The target is bS20, a protein of the bacterial small ribosomal subunit, and the binder is a 74-residue minibinder. All structures and effects on binding here are computed predictions, not measurements.

Target sequence: MPNIASAKKRTRQNEKRRLKNQAEKSAIRTQEKKLRALVAEKKLEEAQKAQVQLSSLVDKAAKRNLVHKNAASRKKARTAQLVKKASAPAAT

Starting design: MKGLIRFLENLKPYEPENVRPSINYVIEYAKDVDRGMSLDNMIDEVRDLIEDVKETSPEALAFLEAVLRILEAQ

The binder lays its second and third helices against a largely positive surface. From helix 2, Y25, E28, Y29 and D32 gather around the target's R74, with Y25 also reaching R78 and D32 hydrogen bonding to N70. The binder's M37 and N41 meet the target's loop residue H68. Along helix 3, E45 and D48 form salt bridges with the target's K75, L49 rests against R78, and D52 pairs with R36 and R78.

## Position 41

Does N41D weaken the interaction between binder and target? Yes, it is predicted to. The binder's N41, in helix 3, hydrogen bonds to the backbone of the target's H68. Aspartate is similar in size but charged, and cannot donate a hydrogen bond. The variant has no reliable pose, so the cause is uncertain.

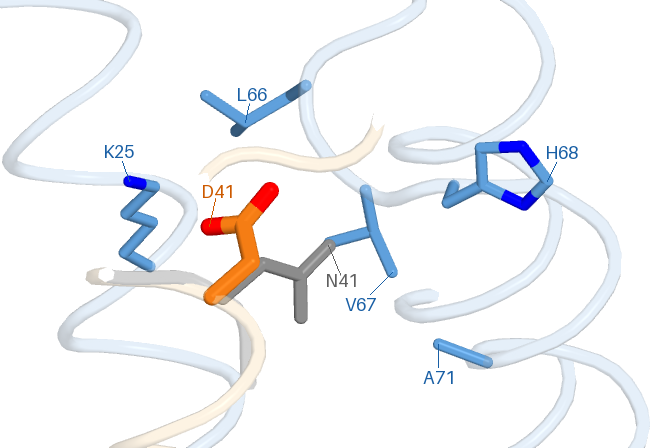
N41D overlaid on the earlier pose, with the old side chain gray, the new one orange, and target residues including V67 and H68 blue. The close-ups each come from a single predicted structure, whose polar contacts are dashed; the discussion ignores those that don't recur across predictions.

## Position 49

Hypothetically, would L49V make binding worse or better? Neither, by the prediction. The binder's L49 lies against the target's R78, and valine is a shorter hydrophobic substitute. Its contacts cannot be placed with confidence, and the starting design remains the best design so far.

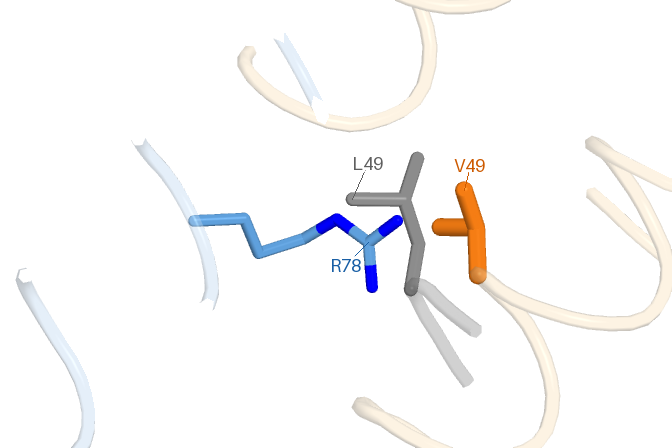
L49V beside the target's R78.

## Position 45

If E45D were made, would binding suffer? Yes, predicted binding would suffer. The binder's E45 touches the target's A71 and pairs with K75. Aspartate keeps the charge on a shorter arm, which may fall short in this setting, though the variant's placement is uncertain.

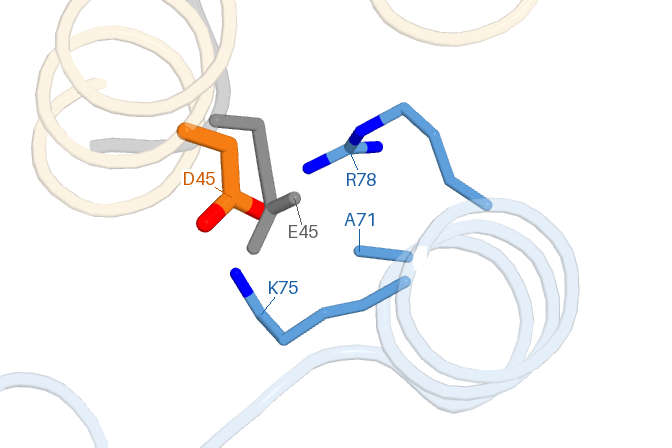
E45D overlaid on the earlier pose, near the target's A71, K75 and R78.

## Position 15

Does E15M weaken the interaction? Yes, the modelled interaction is weaker. The binder's E15 sits in a loop with no steady contact to the target, and the variant has no dependable pose. Contacts do not explain this result.

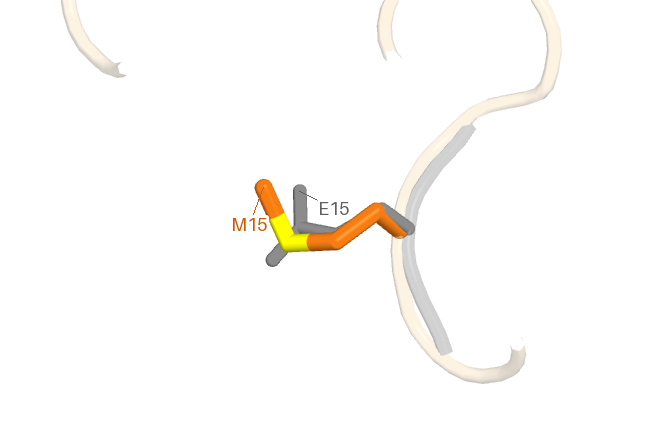
E15M overlaid on the earlier pose, with no target residue close enough to draw.

## Position 37

Would M37Q make this binder worse or better? Worse, in the prediction. The binder's M37, in the loop between helices 2 and 3, leans on the target's H68. Glutamine is about as long but polar, and may cover the ring less well. No clear pose emerges.

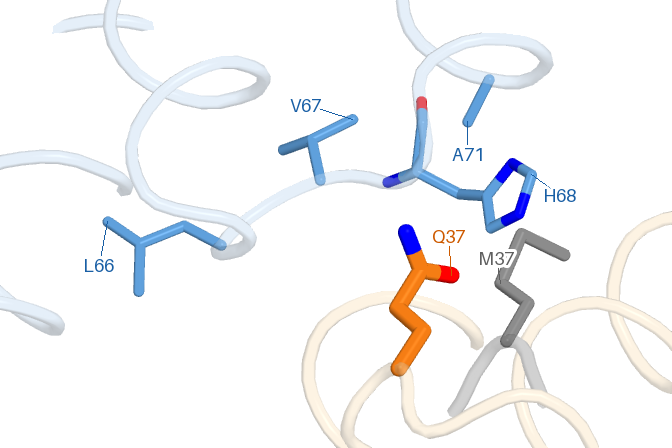
M37Q near the target's L66, V67, H68 and A71.

## Positions 32, 37 and 51

If D32T+M37Q+E51Y were made, would binding suffer? Yes, it is expected to. Threonine removes the charge that pairs the binder's D32 with the target's R74, and tyrosine replaces a glutamate that grazes the target's R36. The pose is uncertain, and since M37Q is unfavorable alone, neither of the others can be blamed individually.

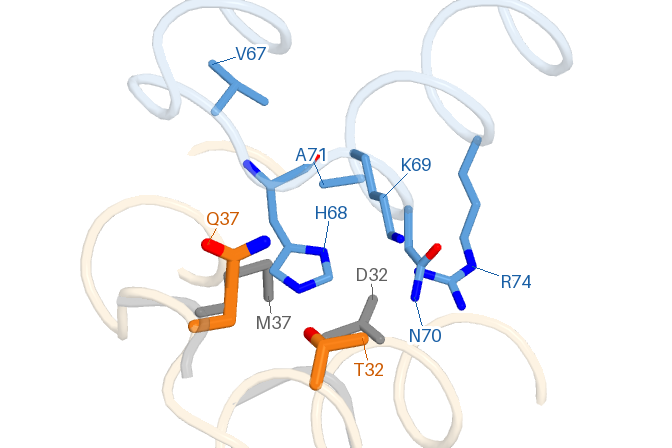
D32T+M37Q overlaid on the earlier pose, near the target's H68, N70 and R74.

## Positions 29, 41 and 45

Does Y29F+N41D+E45D weaken the interaction? No, the predicted interaction tightens greatly, and this becomes the best design so far. The binder's F29 still lies against the target's R74, now without a hydroxyl. D41 keeps the hydrogen bond to the target's H68 backbone and also nestles against V67 and A71. D45 trades the target's A71 and K75 for a salt bridge with R74. Meanwhile the binder's E28 lets go of R74, and Y25 draws away from R78.

N41D and E45D are each unfavorable alone, and Y29F is not tested alone, so the credit belongs to the combination. Together they may allow a slightly different seating around the target's R74.

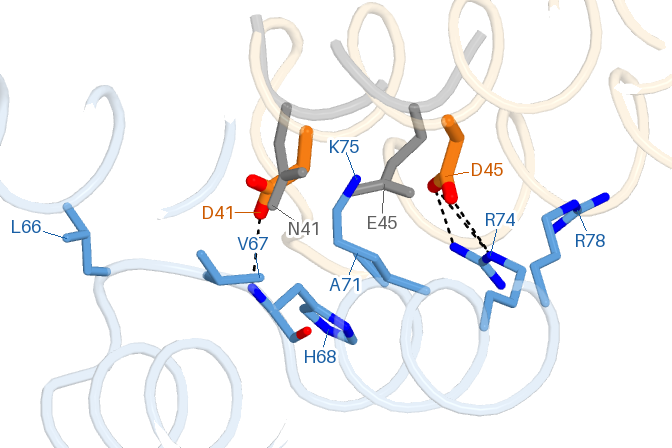
N41D+E45D near the target's V67, H68, A71, R74 and K75.

## Position 37 again

Hypothetically, would M37T make binding worse or better? Much worse, as modelled, with no trustworthy pose. Threonine is short, branched and polar. Taken with M37Q, this suggests that the target's H68 favors the long nonpolar side chain of the binder's methionine.

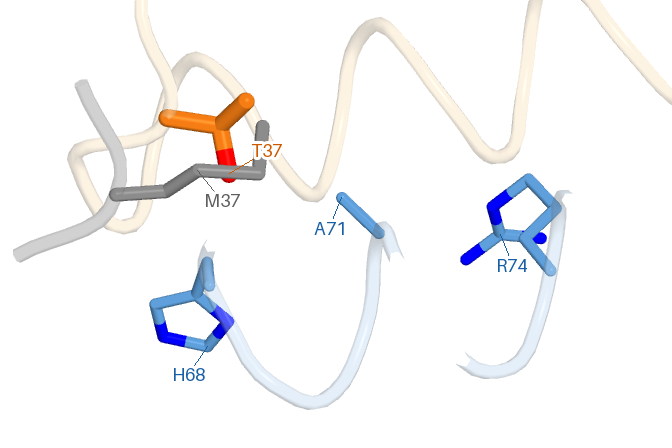
M37T near the target's H68, A71 and R74.

## Positions 29, 36 and 40

If F29H+G36A+D40S were made, would binding suffer? Yes, predicted binding would suffer badly. Histidine puts a more polar ring where the binder's F29 meets the target's R74. Alanine stiffens a loop position that brushes the target's H68, and serine removes the charge pairing the binder's D40 with the target's K25. Any of these could matter, and the pose is unresolved.

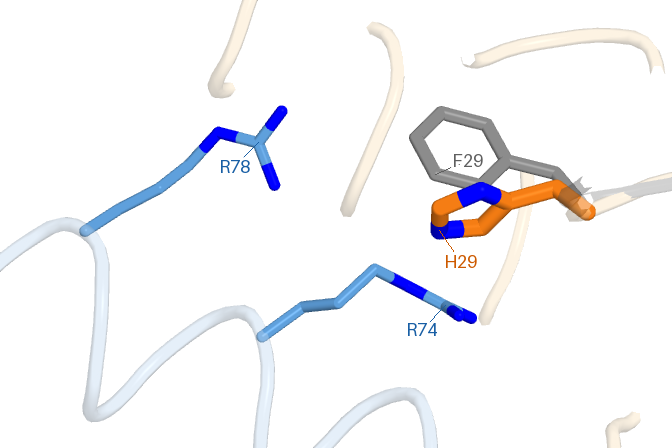
F29H overlaid on the earlier pose, near the target's R74 and R78.

## Position 41 again

Does D41E weaken the interaction? Yes, the computed interaction weakens. The binder's E41 keeps contact with the target's V67 and the H68 backbone but loses A71. Farther along, the target's R36 gains a salt bridge to the binder's D48 and loses E51 and D52. The longer side chain may nudge helix 3 out of position.

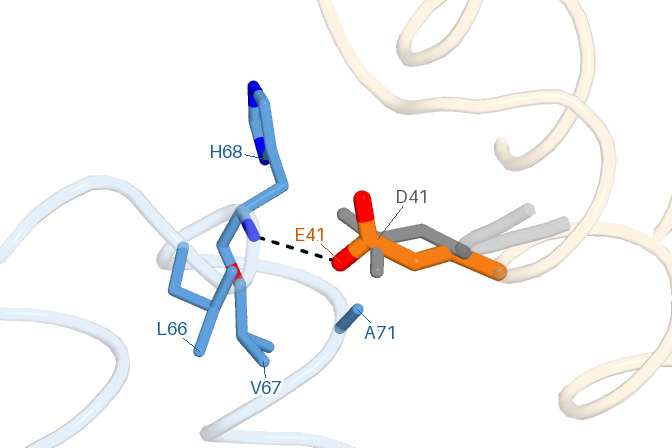
D41E near the target's L66, V67, H68 and A71.

## Position 45 again

Would D45N make this binder worse or better? Far worse, by the prediction. Asparagine keeps the shape of the binder's D45 but lacks the charge for its salt bridge with the target's R74. That charge probably matters here, although no firm pose is available to show it.

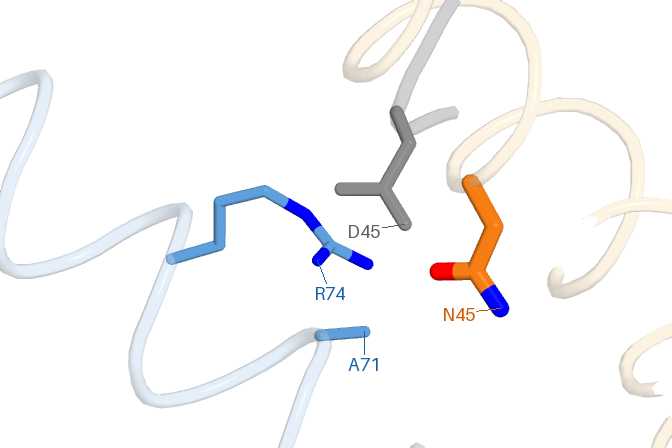
D45N near the target's A71 and R74.

## Position 25

If Y25E were made, would binding suffer? No, predicted binding would improve, and this becomes the best design so far. By now the binder's Y25, in helix 2, only skims the target's R78. Glutamate forms a salt bridge with that arginine, which plausibly accounts for the gain.

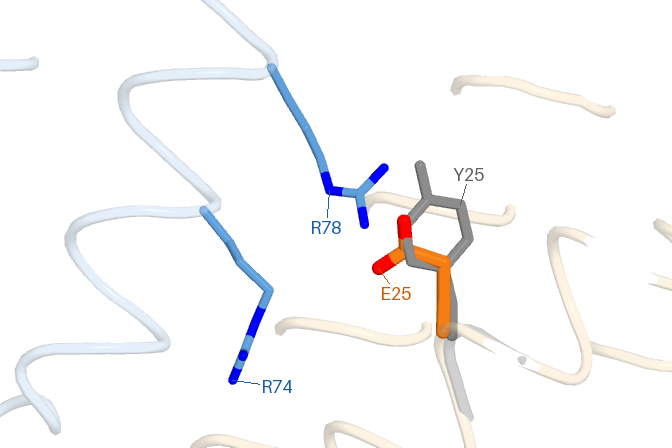
Y25E near the target's R74 and R78.

## Position 44

Does D44K weaken the interaction? Yes, sharply in the prediction. The binder's D44 pairs with the target's K75, whereas lysine finds no lasting contact and is probably repelled. The binder's D41, L49 and E51 also lose their respective contacts with the target's V67, R78 and R36, suggesting a disturbance along helix 3.

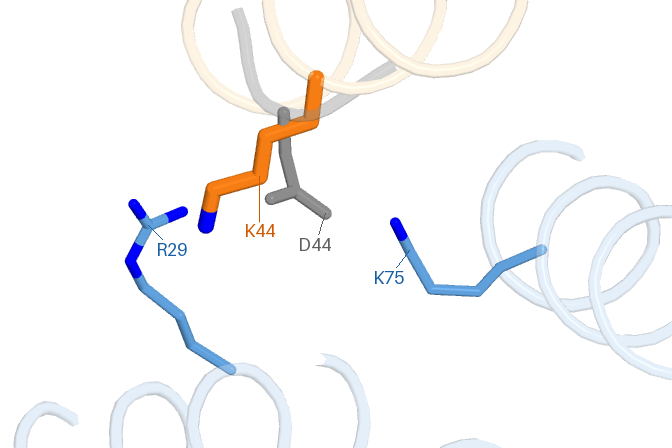
D44K near the target's R29 and K75.

## Position 48

Hypothetically, would D48R make binding worse or better? It is expected to be much worse. The binder's D48 pairs with the target's K75 but also sits near the like-charged E32. Arginine could relieve that repulsion, yet it brings a bulky positive group toward K75, which likely costs more. The variant's position is unclear.

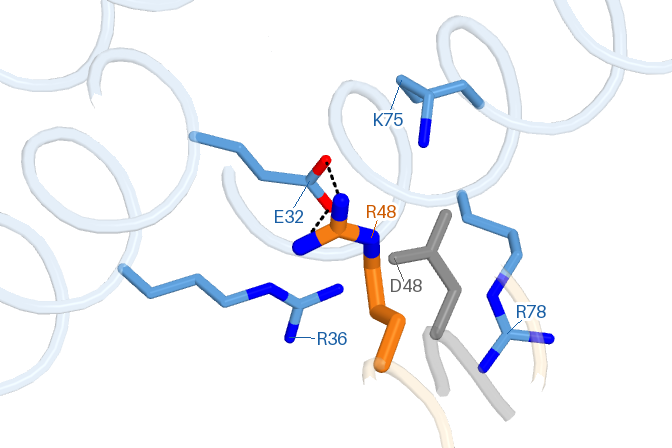
D48R among the target's E32, R36, K75 and R78.

## Valine at position 41

If D41V were made, would binding suffer? Yes, modelled binding would drop steeply, with no convincing pose. Valine might seem suited to the target's V67 and A71, but its side chain cannot make the hydrogen bond that the binder's D41 forms with the H68 backbone.

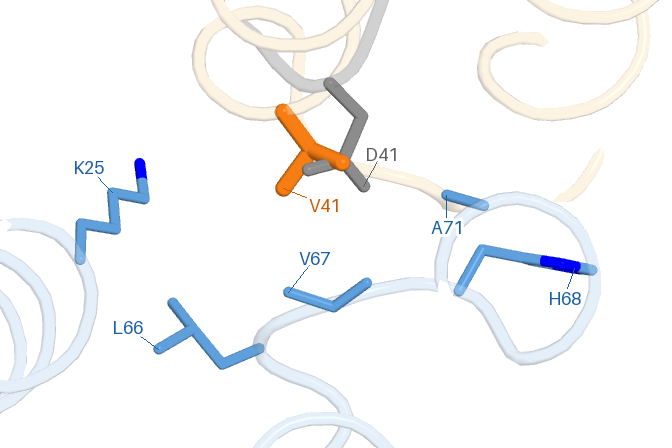
D41V near the target's V67, H68 and A71.

## Tyrosine at position 41

Does D41Y weaken the interaction? Yes, it is predicted to weaken greatly, and the pose is uncertain. Tyrosine can hydrogen bond, but its ring is probably too large for the space beside the target's loop. With glutamate and valine also losing, this binder position appears to need both small size and polarity.

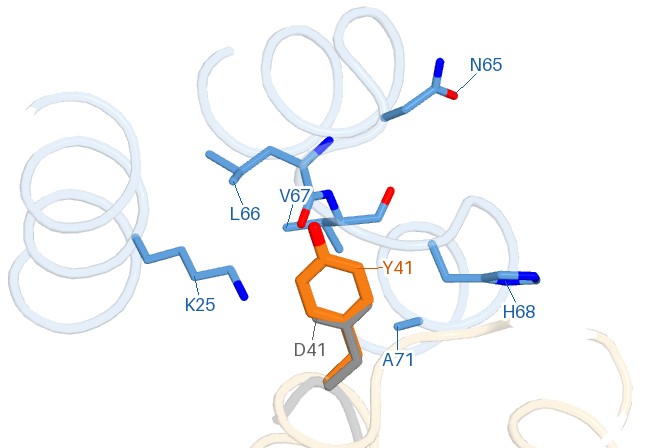
D41Y overlaid on the earlier pose, near the target's V67, H68 and A71.

## Positions 25, 29 and 49

Would E25M+F29I+L49K make this binder worse or better? Far worse, as computed. The binder's M25 gives up the salt bridge with the target's R78, I29 only glances off R74, and K49 makes scant contact with the like-charged R78. The binder's D48 gains contact with R78, but D41 loses the target's V67 and D52 its bridge to R36. A looser hold on R74 and R78 is the likely cause, though no single mutation can be blamed.

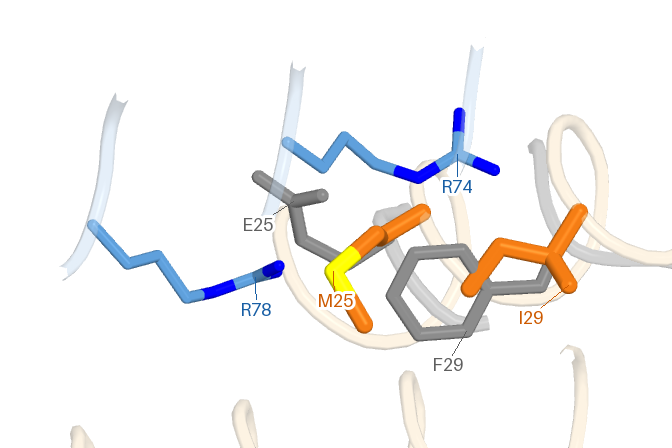
E25M+F29I near the target's R74 and R78.

## What the target favors

The best design overall carries Y25E+Y29F+N41D+E45D. It has a confidently modelled interface and is predicted to bind far better than the start.

Final design: MKGLIRFLENLKPYEPENVRPSINEVIEFAKDVDRGMSLDDMIDDVRDLIEDVKETSPEALAFLEAVLRILEAQ

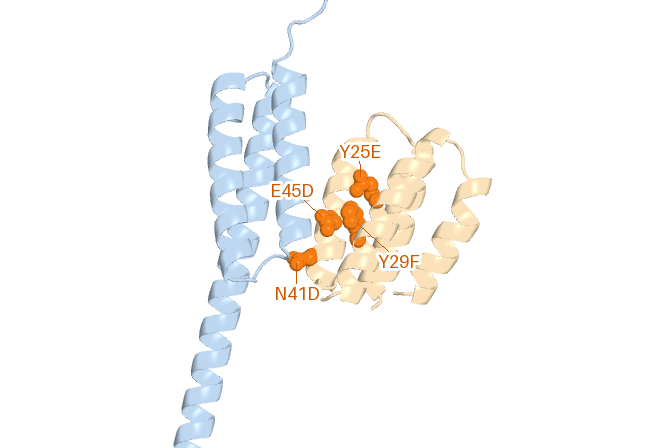
The final complex, with the target pale blue, the binder pale orange and the changed side chains as orange spheres.

The predictions favor an acidic binder face matched to the target's basic residues. The binder's D32 and D45 pair with the target's R74, D44 and D48 with K75, E25 with R78, D52 with R36 and R78, and D40 with K25. Single mutations support negative charge at binder positions 25, 44, 45 and 48, while the case for 32, 40 and 52 rests mainly on their contacts.

Among these charges, the favored design keeps nonpolar contacts: F29 against the target's R74, M37 against H68 and L49 against R78. At binder position 41, a compact aspartate fits beside the target's V67 and A71 and bonds to the H68 backbone. The aspartates at 41 and 45 are favored in combination with each other and F29, not as lone changes to the start.

The predictions argue against positive charge at binder positions 44 and 48, a neutral amide at 45, polar replacements for M37, and longer, bulkier or nonpolar side chains at 41.